# Designing a minibinder for adenosylcobinamide kinase

The target is adenosylcobinamide kinase from Eubacteriales.

Target sequence: MVVTVTGGSGSGKSRMAEEISQALCGGRKLYIATMIVCDEESRKRMERHQRQRAGMYFETVERPFGLERLTFKEKERLILLECMSNLIANELYGGENFAMRDPKETKETIIRGIGHLREHAEHLVVVSNEMFRNGTYSVEMNDYLKVAGQVDRYLAGCSDIVIESVFGIPYFWKREKRLWLEKGKWLWDKEE

Starting binder: MSSSDEENAKTIARIRKQIERIHKAIDDLEEGDGDDPDAQELIEILEKKIAEFEIILAELEQQ

The two are predicted to dock like this:
């Protein structure tokens, strides 16, 4: 199953994605962190979150960019990718040696990376920022928005389920597989 | 200048150029609709990226 959870800052999207991940897989899960840790306060916060996620059987891999080059010994039960906004910025502005990249190259690199994760996971859960922003602004105005819009279109096409989190409340924009919230618990149909 | 110093100088120049690109993206978002909460969220992400790059610059410039 491929699930994309979107929403704004403070929307509860990260917690929702973790809860969905726990429902889809009760065992070991891979958490791909795309955030760059540059100072002691950020490092301490990341380590605290890693300890919390270890209690949910997440194993953390720090991967700011270059998802396509990740190697897997075996197919993962579940990968949680958090988050697309950091990945886009890292690939567009940071990359290998901070080399200049255009939006087309950046988009292609990210899409290949997501495809690579899909091939090596039974379940993929992706955390993204507001996917529906394209209806509000011209995404052609800057390189970041160009890439974000193209990646959002890819995720919408390849995901079985697209959920917008608003104050922790799920709004389904796409639901091609049975996944639902019932009395605070995420449930799904594993057969089929 | 040593090979290491030359490579650091190139990296510093690249980072500064990327910071300029990010500032331009922020300016474009502010000119569009700076009051829109969605635009503000993206601006915050981009400002955090600049702050991360400035930390890396400071470390490289301390050599």
């Amino acid at each position: 199953m491929v699930v994309t959870v979107t929403g704004g800052s403070g929307s509860g999207k990260s917690r929702m994605a973790e809860e969905i991940s726990q429902a889809l897989c009760g065992g070991r899960k891979l958490y791909i962190a795309t955030m760059i840790v540059c100072d002691e306060e950020s490092r301490k916060r990341m380590e605290r979150h890693q300890r919390q996620r270890a209690g949910m059987y997440f194993e953390t891999v720090e991967r700011p960019f270059g998802l396509e080059r990740l190697t897997f010994k075996e197919k993962e039960r579940l990968i949680l990718l958090e988050c697309m906004s950091n990945l886009i910025a890292n690939e567009l502005y940071g990359g290998e040696n901070f080399a200049m990249r255009d939006p087309k190259e950046t988009k292609e690199t990210i899409i290949r990376g997501i495809g690579h994760l899909r091939e090596h996971a039974e379940h993929l859960v992706v955390v993204s920022n507001e996917m529906f922003r394209n209806g509000t602004y011209s995404v052609e105005m800057n390189d970041y928005l160009k890439v974000a819009g193209q990646v959002d279109r890819y995720l919408a096409g390849c995901s079985d389920i697209v959920i917008e989190s608003v104050f922790g409340i799920p709004y389904f924009w796409k639901r091609e597989k049975r996944l639902w919230l019932e009395k605070g618990k995420w449930l799904w149909d594993k057969e089929e | 200048m040593s090979s290491s110093d030359e490579e650091n100088a190139k990296t510093i120049a690249r980072i500064r150029k990327q910071i300029e690109r990010i500032h331009k993206a922020i300016d474009d978002l502010e000119e569009g609709d700076g009051d829109d909460p969605d635009a503000q969220e993206l601006i915050e992400i981009l400002e955090k990226k600049i702050a991360e790059f400035e930390i890396i610059l400071a470390e490289l410039e301390q050599q």

All structures and binding outcomes here are computed predictions, not experimental measurements.

## Round 1: A25F and I45M

Does binding get better or worse with A25F and I45M?

Prediction: Worse, most likely. In the binder's first helix, Ala25 rests against target Asn142, whereas Phe25 meets Tyr93, Glu140, Met141 and Tyr144. In the second helix, Met45 trades target Ser85 for Met35, Ile36, Asn86 and Asn90. The binder shifts, suggesting that the added bulk does not fit the original pose. Neither substitution is kept.

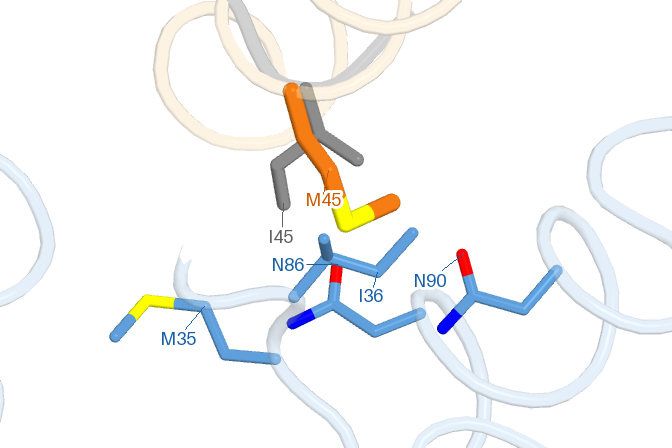
I45M near target Met35, Ile36, Asn86 and Asn90, with the old binder laid onto the new pose (old side chain gray, new orange, target residues blue). The close-ups each come from a single predicted structure, whose polar contacts are dashed; the text follows the consensus of the predictions, so the two can differ.

## Round 2: A25F

Is A25F by itself bad news for binding?

Prediction: Neither good nor bad. Phe25 keeps target Asn142 and adds Tyr144 and Leu145, but binder Leu46 loses Tyr144, so gains and losses may cancel. The previous setback probably involves I45M, alone or in combination. The parent sequence, meaning the best design so far, stays unchanged.

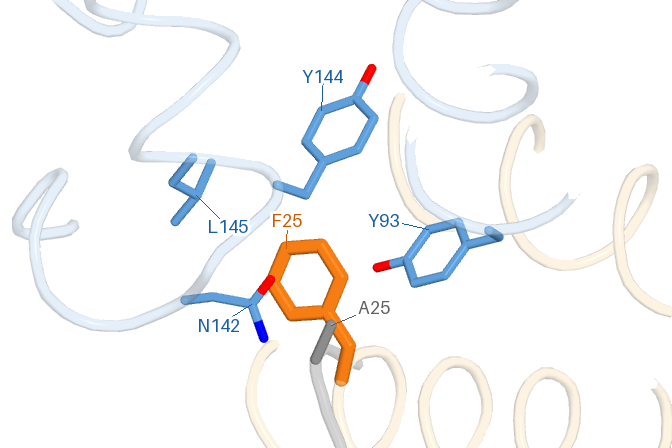
A25F beside target Tyr93, Asn142, Tyr144 and Leu145.

## Round 3: R14D and D28T

True or false: the R14D, D28T variant would outperform the parent sequence.

Prediction: False, it would underperform. In the first helix, Arg14 hydrogen-bonds to the backbone of target Asn97 and lies against Phe98, while Asp14 only grazes them. Position 28 makes little contact as either aspartate or threonine. Losing a hydrogen-bond donor at 14 is a plausible cause, though the pair is not separated. Both are dropped.

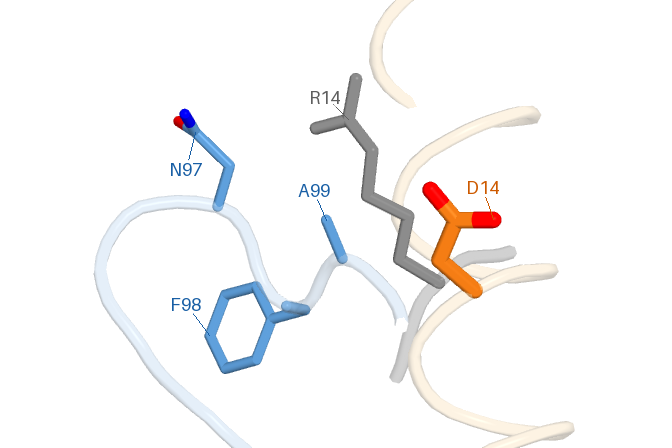
R14D beside target Asn97, Phe98 and Ala99.

## Round 4: R21Q

Does R21Q improve recognition of the target?

Prediction: No, recognition worsens. Arg21, in the first helix, forms a salt bridge with target Asp143, hydrogen-bonds to the backbones of Leu92 and Arg101, and touches Tyr93 and Met100. Gln21 retains only Met100, probably because it lacks arginine's reach and charge. Arg21 stays.

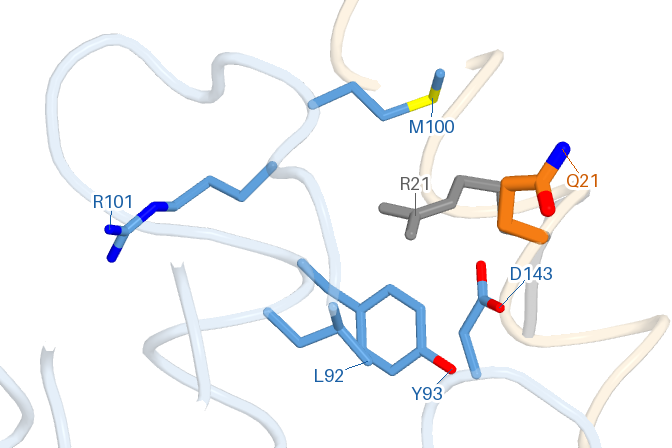
R21Q among target Leu92, Tyr93, Met100, Arg101 and Asp143.

## Round 5: A25F and D28E

Do A25F and D28E loosen the binder's hold?

Prediction: No, the hold becomes firmer. Phe25 again covers target Asn142, Tyr144 and Leu145. Where Asp28 only brushes Met141 and Asn142, the longer Glu28 packs against the first and hydrogen-bonds to the second. Binder Leu29 also engages target Tyr137. Since A25F alone ties, the extra reach at 28 appears to make the difference, at least alongside Phe25. This variant becomes the parent sequence.

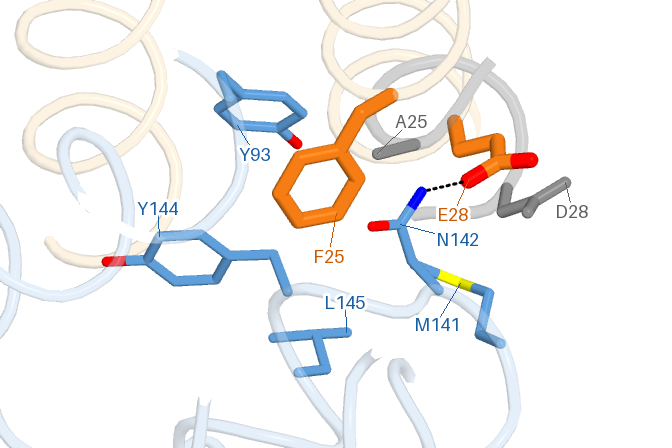
A25F and D28E near target Tyr93, Met141, Asn142, Tyr144 and Leu145.

## Round 6: L29P, L42M and F53R

Is binding better or worse with L29P, L42M and F53R?

Prediction: Much worse, most likely. In the parent sequence, Leu29 meets target Tyr137, while in the second helix Leu42 meets Tyr144 and Phe53 meets Tyr93, Gly94 and Phe98. The variant cannot be placed reliably, so its contacts are unknown. Proline may disrupt the first helix, and arginine may suit the aromatic patch poorly. All three are discarded.

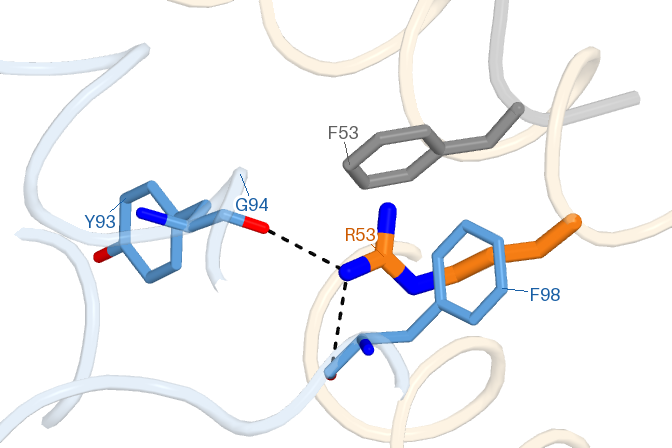
F53R with target Tyr93, Gly94 and Phe98.

## Round 7: F53R and I56K

Are F53R and I56K bad news for binding?

Prediction: Yes, very bad news. Both put positive charges where hydrophobic side chains of the second helix meet target Phe98. Arg53 and Lys56 still touch that ring, and Arg53 hydrogen-bonds to the backbone of target Tyr93. However, the pose moves, and binder Thr11 and Arg14 lose Phe98. The ring seems to prefer nonpolar neighbors. Neither substitution is kept.

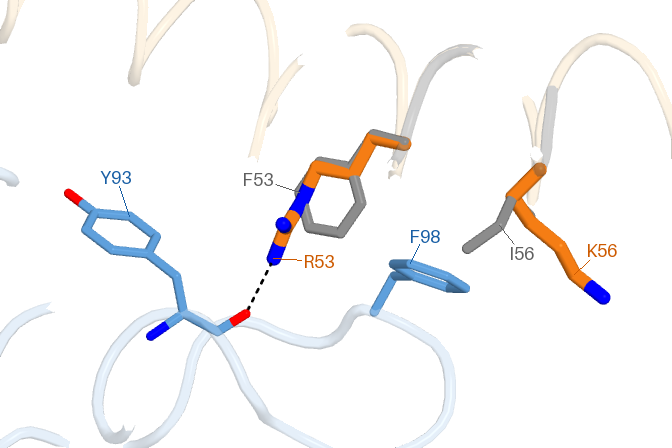
F53R and I56K near target Tyr93 and Phe98, with the old binder laid onto the new pose.

## Round 8: L29R

True or false: the L29R variant would outperform the parent sequence.

Prediction: False, it would fall far short. Leu29 packs against target Tyr137 and hydrogen-bonds to it through its own backbone. Arg29 also packs and bonds there, but binder Asp33 and Ala39 lose Tyr137, and Glu28 loses its bond to target Asn142. The long, charged side chain may unsettle this whole cluster. Leu29 stays.

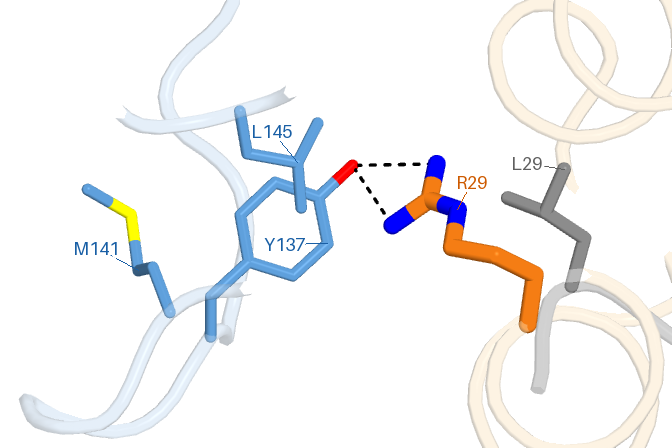
L29R beside target Tyr137, Met141 and Leu145.

## Round 9: R21F

Does R21F improve recognition of the target?

Prediction: No, recognition worsens greatly. In the current parent sequence, Arg21 only packs against target Met100, as does Phe21, so the direct contacts do not explain the drop. Elsewhere, binder Arg14, Gln18 and Glu28 lose contacts. With glutamine also faring worse, a positive charge may matter near target Glu140 and Asp143. Arg21 is retained.

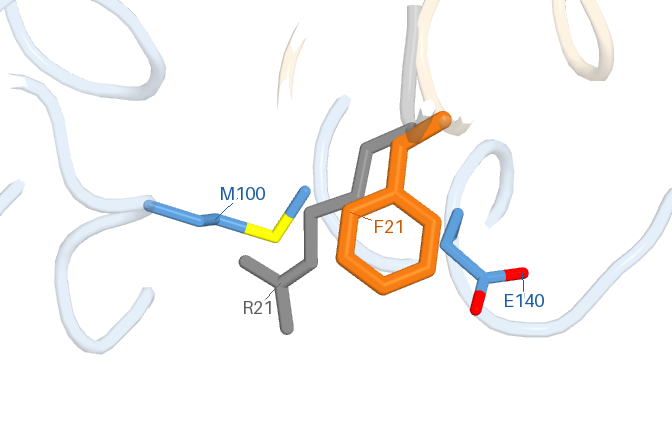
R21F near target Met100 and Glu140.

## Round 10: D38N

Does D38N loosen the binder's hold?

Prediction: No, the hold becomes firmer. Asp38, early in the second helix, hydrogen-bonds to the backbone of target Ser9. Asn38 instead bonds to the backbones of Gly8 and Glu130, and to Asn129 through its own backbone. Binder Pro37 also settles against target Gly8 and Ser9. The amide probably helps by donating hydrogen bonds, which a charged aspartate cannot, and by removing a negative charge near Glu130. D38N joins the parent sequence.

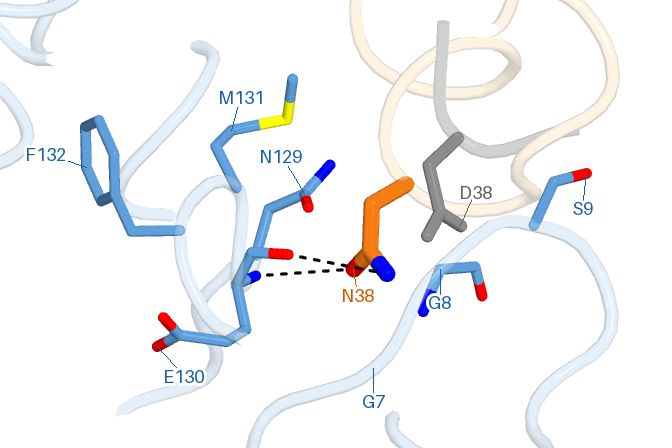
D38N among target Gly8, Ser9, Asn129 and Glu130.

## Round 11: I56Q

Does binding get better or worse with I56Q?

Prediction: Much worse, most likely. Ile56 and Gln56 both touch target Phe98, and the only contact lost is binder Asn38's packing against target Asn129. That hardly explains so large a drop, but a polar amide is plausibly a poorer partner for the ring than a branched hydrocarbon. Ile56 stays.

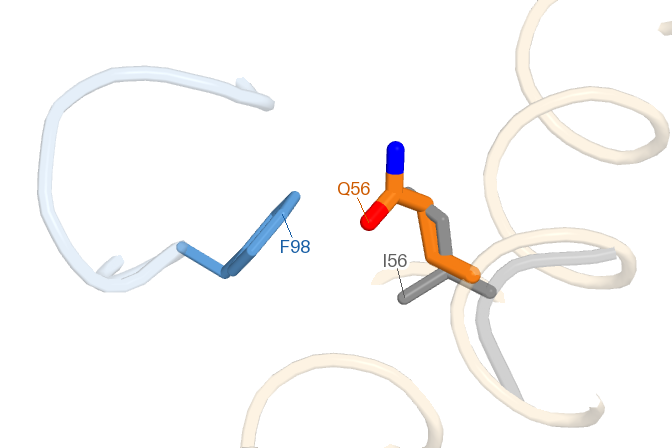
I56Q beside target Phe98.

## Round 12: L29V, F53L and I55V

Are L29V, F53L and I55V bad news for binding?

Prediction: Yes, very bad news. Each side chain shrinks. Val29 loses steady contact with target Tyr137, Leu53 keeps Phe98 but gives up Tyr93, and Val55 hardly reaches Cys38, against which Ile55 rests. Hydrophobic character seems insufficient without enough size, though no single substitution can be blamed. None is kept.

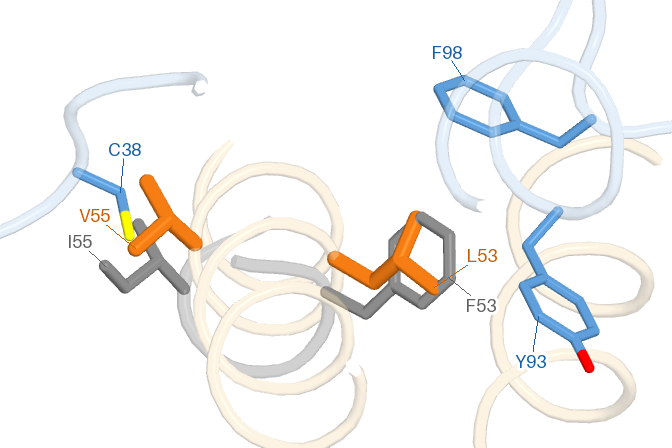
F53L and I55V near target Cys38, Tyr93 and Phe98.

## Round 13: E7K and E52Y

True or false: the E7K, E52Y variant would outperform the parent sequence.

Prediction: False, the two would roughly tie. Position 7, in the first helix, has no lasting target contact with either charge. In the second helix, Tyr52 lies against target Ile36 and Cys38, just as Glu52 does. Both sites appear tolerant, and the parent sequence is unchanged.

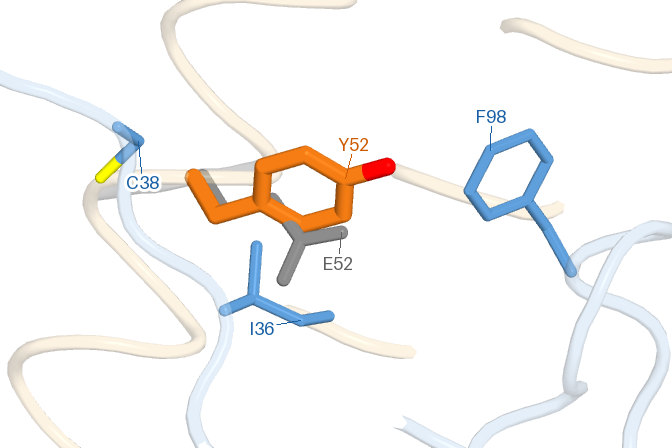
E52Y beside target Ile36, Cys38 and Phe98.

## Round 14: T11I, R14N and Q18N

Do T11I, R14N and Q18N improve recognition of the target?

Prediction: Yes, recognition improves. Along the first helix, Ile11 adds target Asn97 to the Phe98 contact that Thr11 makes. Arg14 merely rests on Asn97 in the parent sequence, whereas Asn14 hydrogen-bonds to its backbone and touches Phe98 and Ala99. Asn18 keeps Gln18's bond to the target Tyr93 backbone and adds one to that of Phe98, while leaving Met100. Short amides seem well matched to this loop's exposed backbone, though the credit cannot be divided. All three enter the parent sequence.

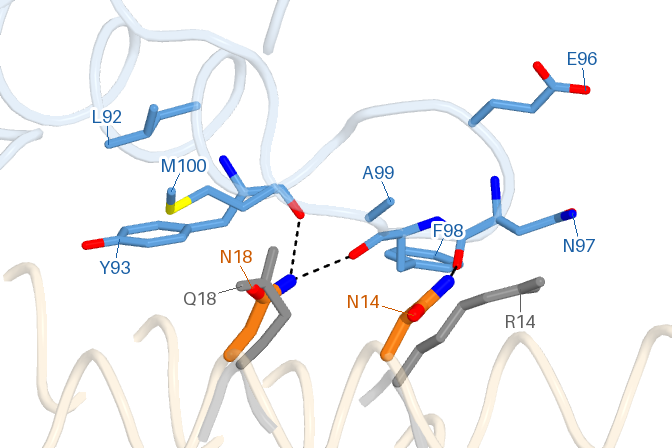
Q18N and R14N along target Tyr93, Asn97, Phe98, Ala99 and Met100.

## Round 15: E28L

Does E28L loosen the binder's hold?

Prediction: No, the hold is about the same. Glu28 hydrogen-bonds to target Asn142, while Leu28 packs against Tyr137 and Met141. The bond therefore seems replaceable by nonpolar contact with the same patch. Glu28 is retained.

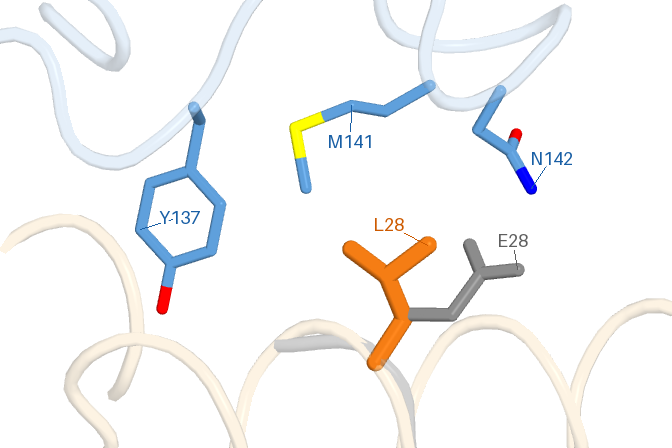
E28L near target Tyr137, Met141 and Asn142.

## Round 16: I15T, F25W and E52M

Is binding better or worse with I15T, F25W and E52M?

Prediction: Much worse, most likely. In the parent sequence, Ile15 meets target Phe98, Phe25 covers Asn142, Tyr144 and Leu145, and Glu52 touches Ile36 and Cys38. No dependable pose emerges for the variant. Threonine may be too small and polar, or tryptophan too bulky, but the cause is unresolved. All three are dropped.

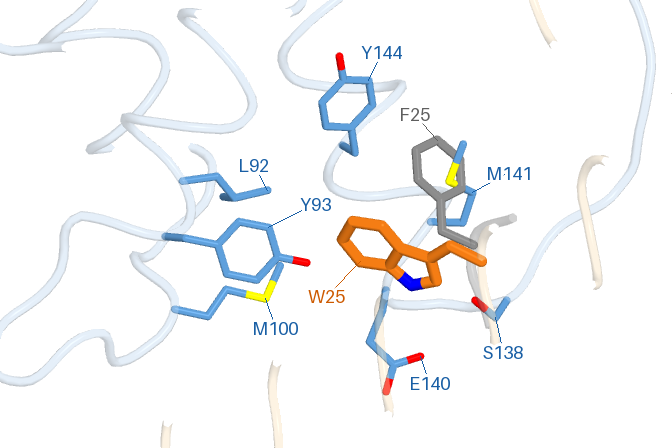
F25W with target residues including Tyr93, Met141 and Tyr144.

## The final design

The best design comes from round 14 and carries T11I, R14N, Q18N, A25F, D28E and D38N. It has a confidently modelled interface and is predicted to bind far better than the starting binder.

Final binder: MSSSDEENAKIIANIRKNIERIHKFIDELEEGDGDDPNAQELIEILEKKIAEFEIILAELEQQ

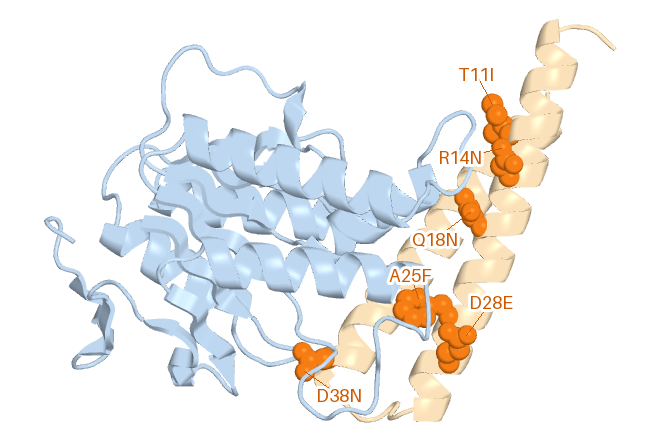
The final complex, with the target pale blue, the binder pale orange and side chains that differ from the start as orange spheres.

## What this target wants from a binder

The predictions favor nonpolar cover for target Tyr93 and Phe98, supplied by binder Ile11, Ile15, Ile22, Phe53 and Ile56. A second patch, around target Tyr137, Tyr144 and Leu145, takes binder Phe25, Leu29 and Leu42.

Against the target's loop backbones, they favor short, neutral amides: asparagine at binder position 38 and, as a set with Ile11, at 14 and 18. Arginine is preferred at 21. Position 28 accepts glutamate or leucine, while 7 and 52 appear to have some freedom.

They disfavor glutamine or phenylalanine at binder position 21, arginine at 29 and glutamine at 56. Combinations that put charge at 53 and 56, shrink 29, 53 and 55, or include Asp14, Pro29, Met45 or the trio of Thr15, Trp25 and Met52 are also predicted to bind less well, although their individual effects remain uncertain.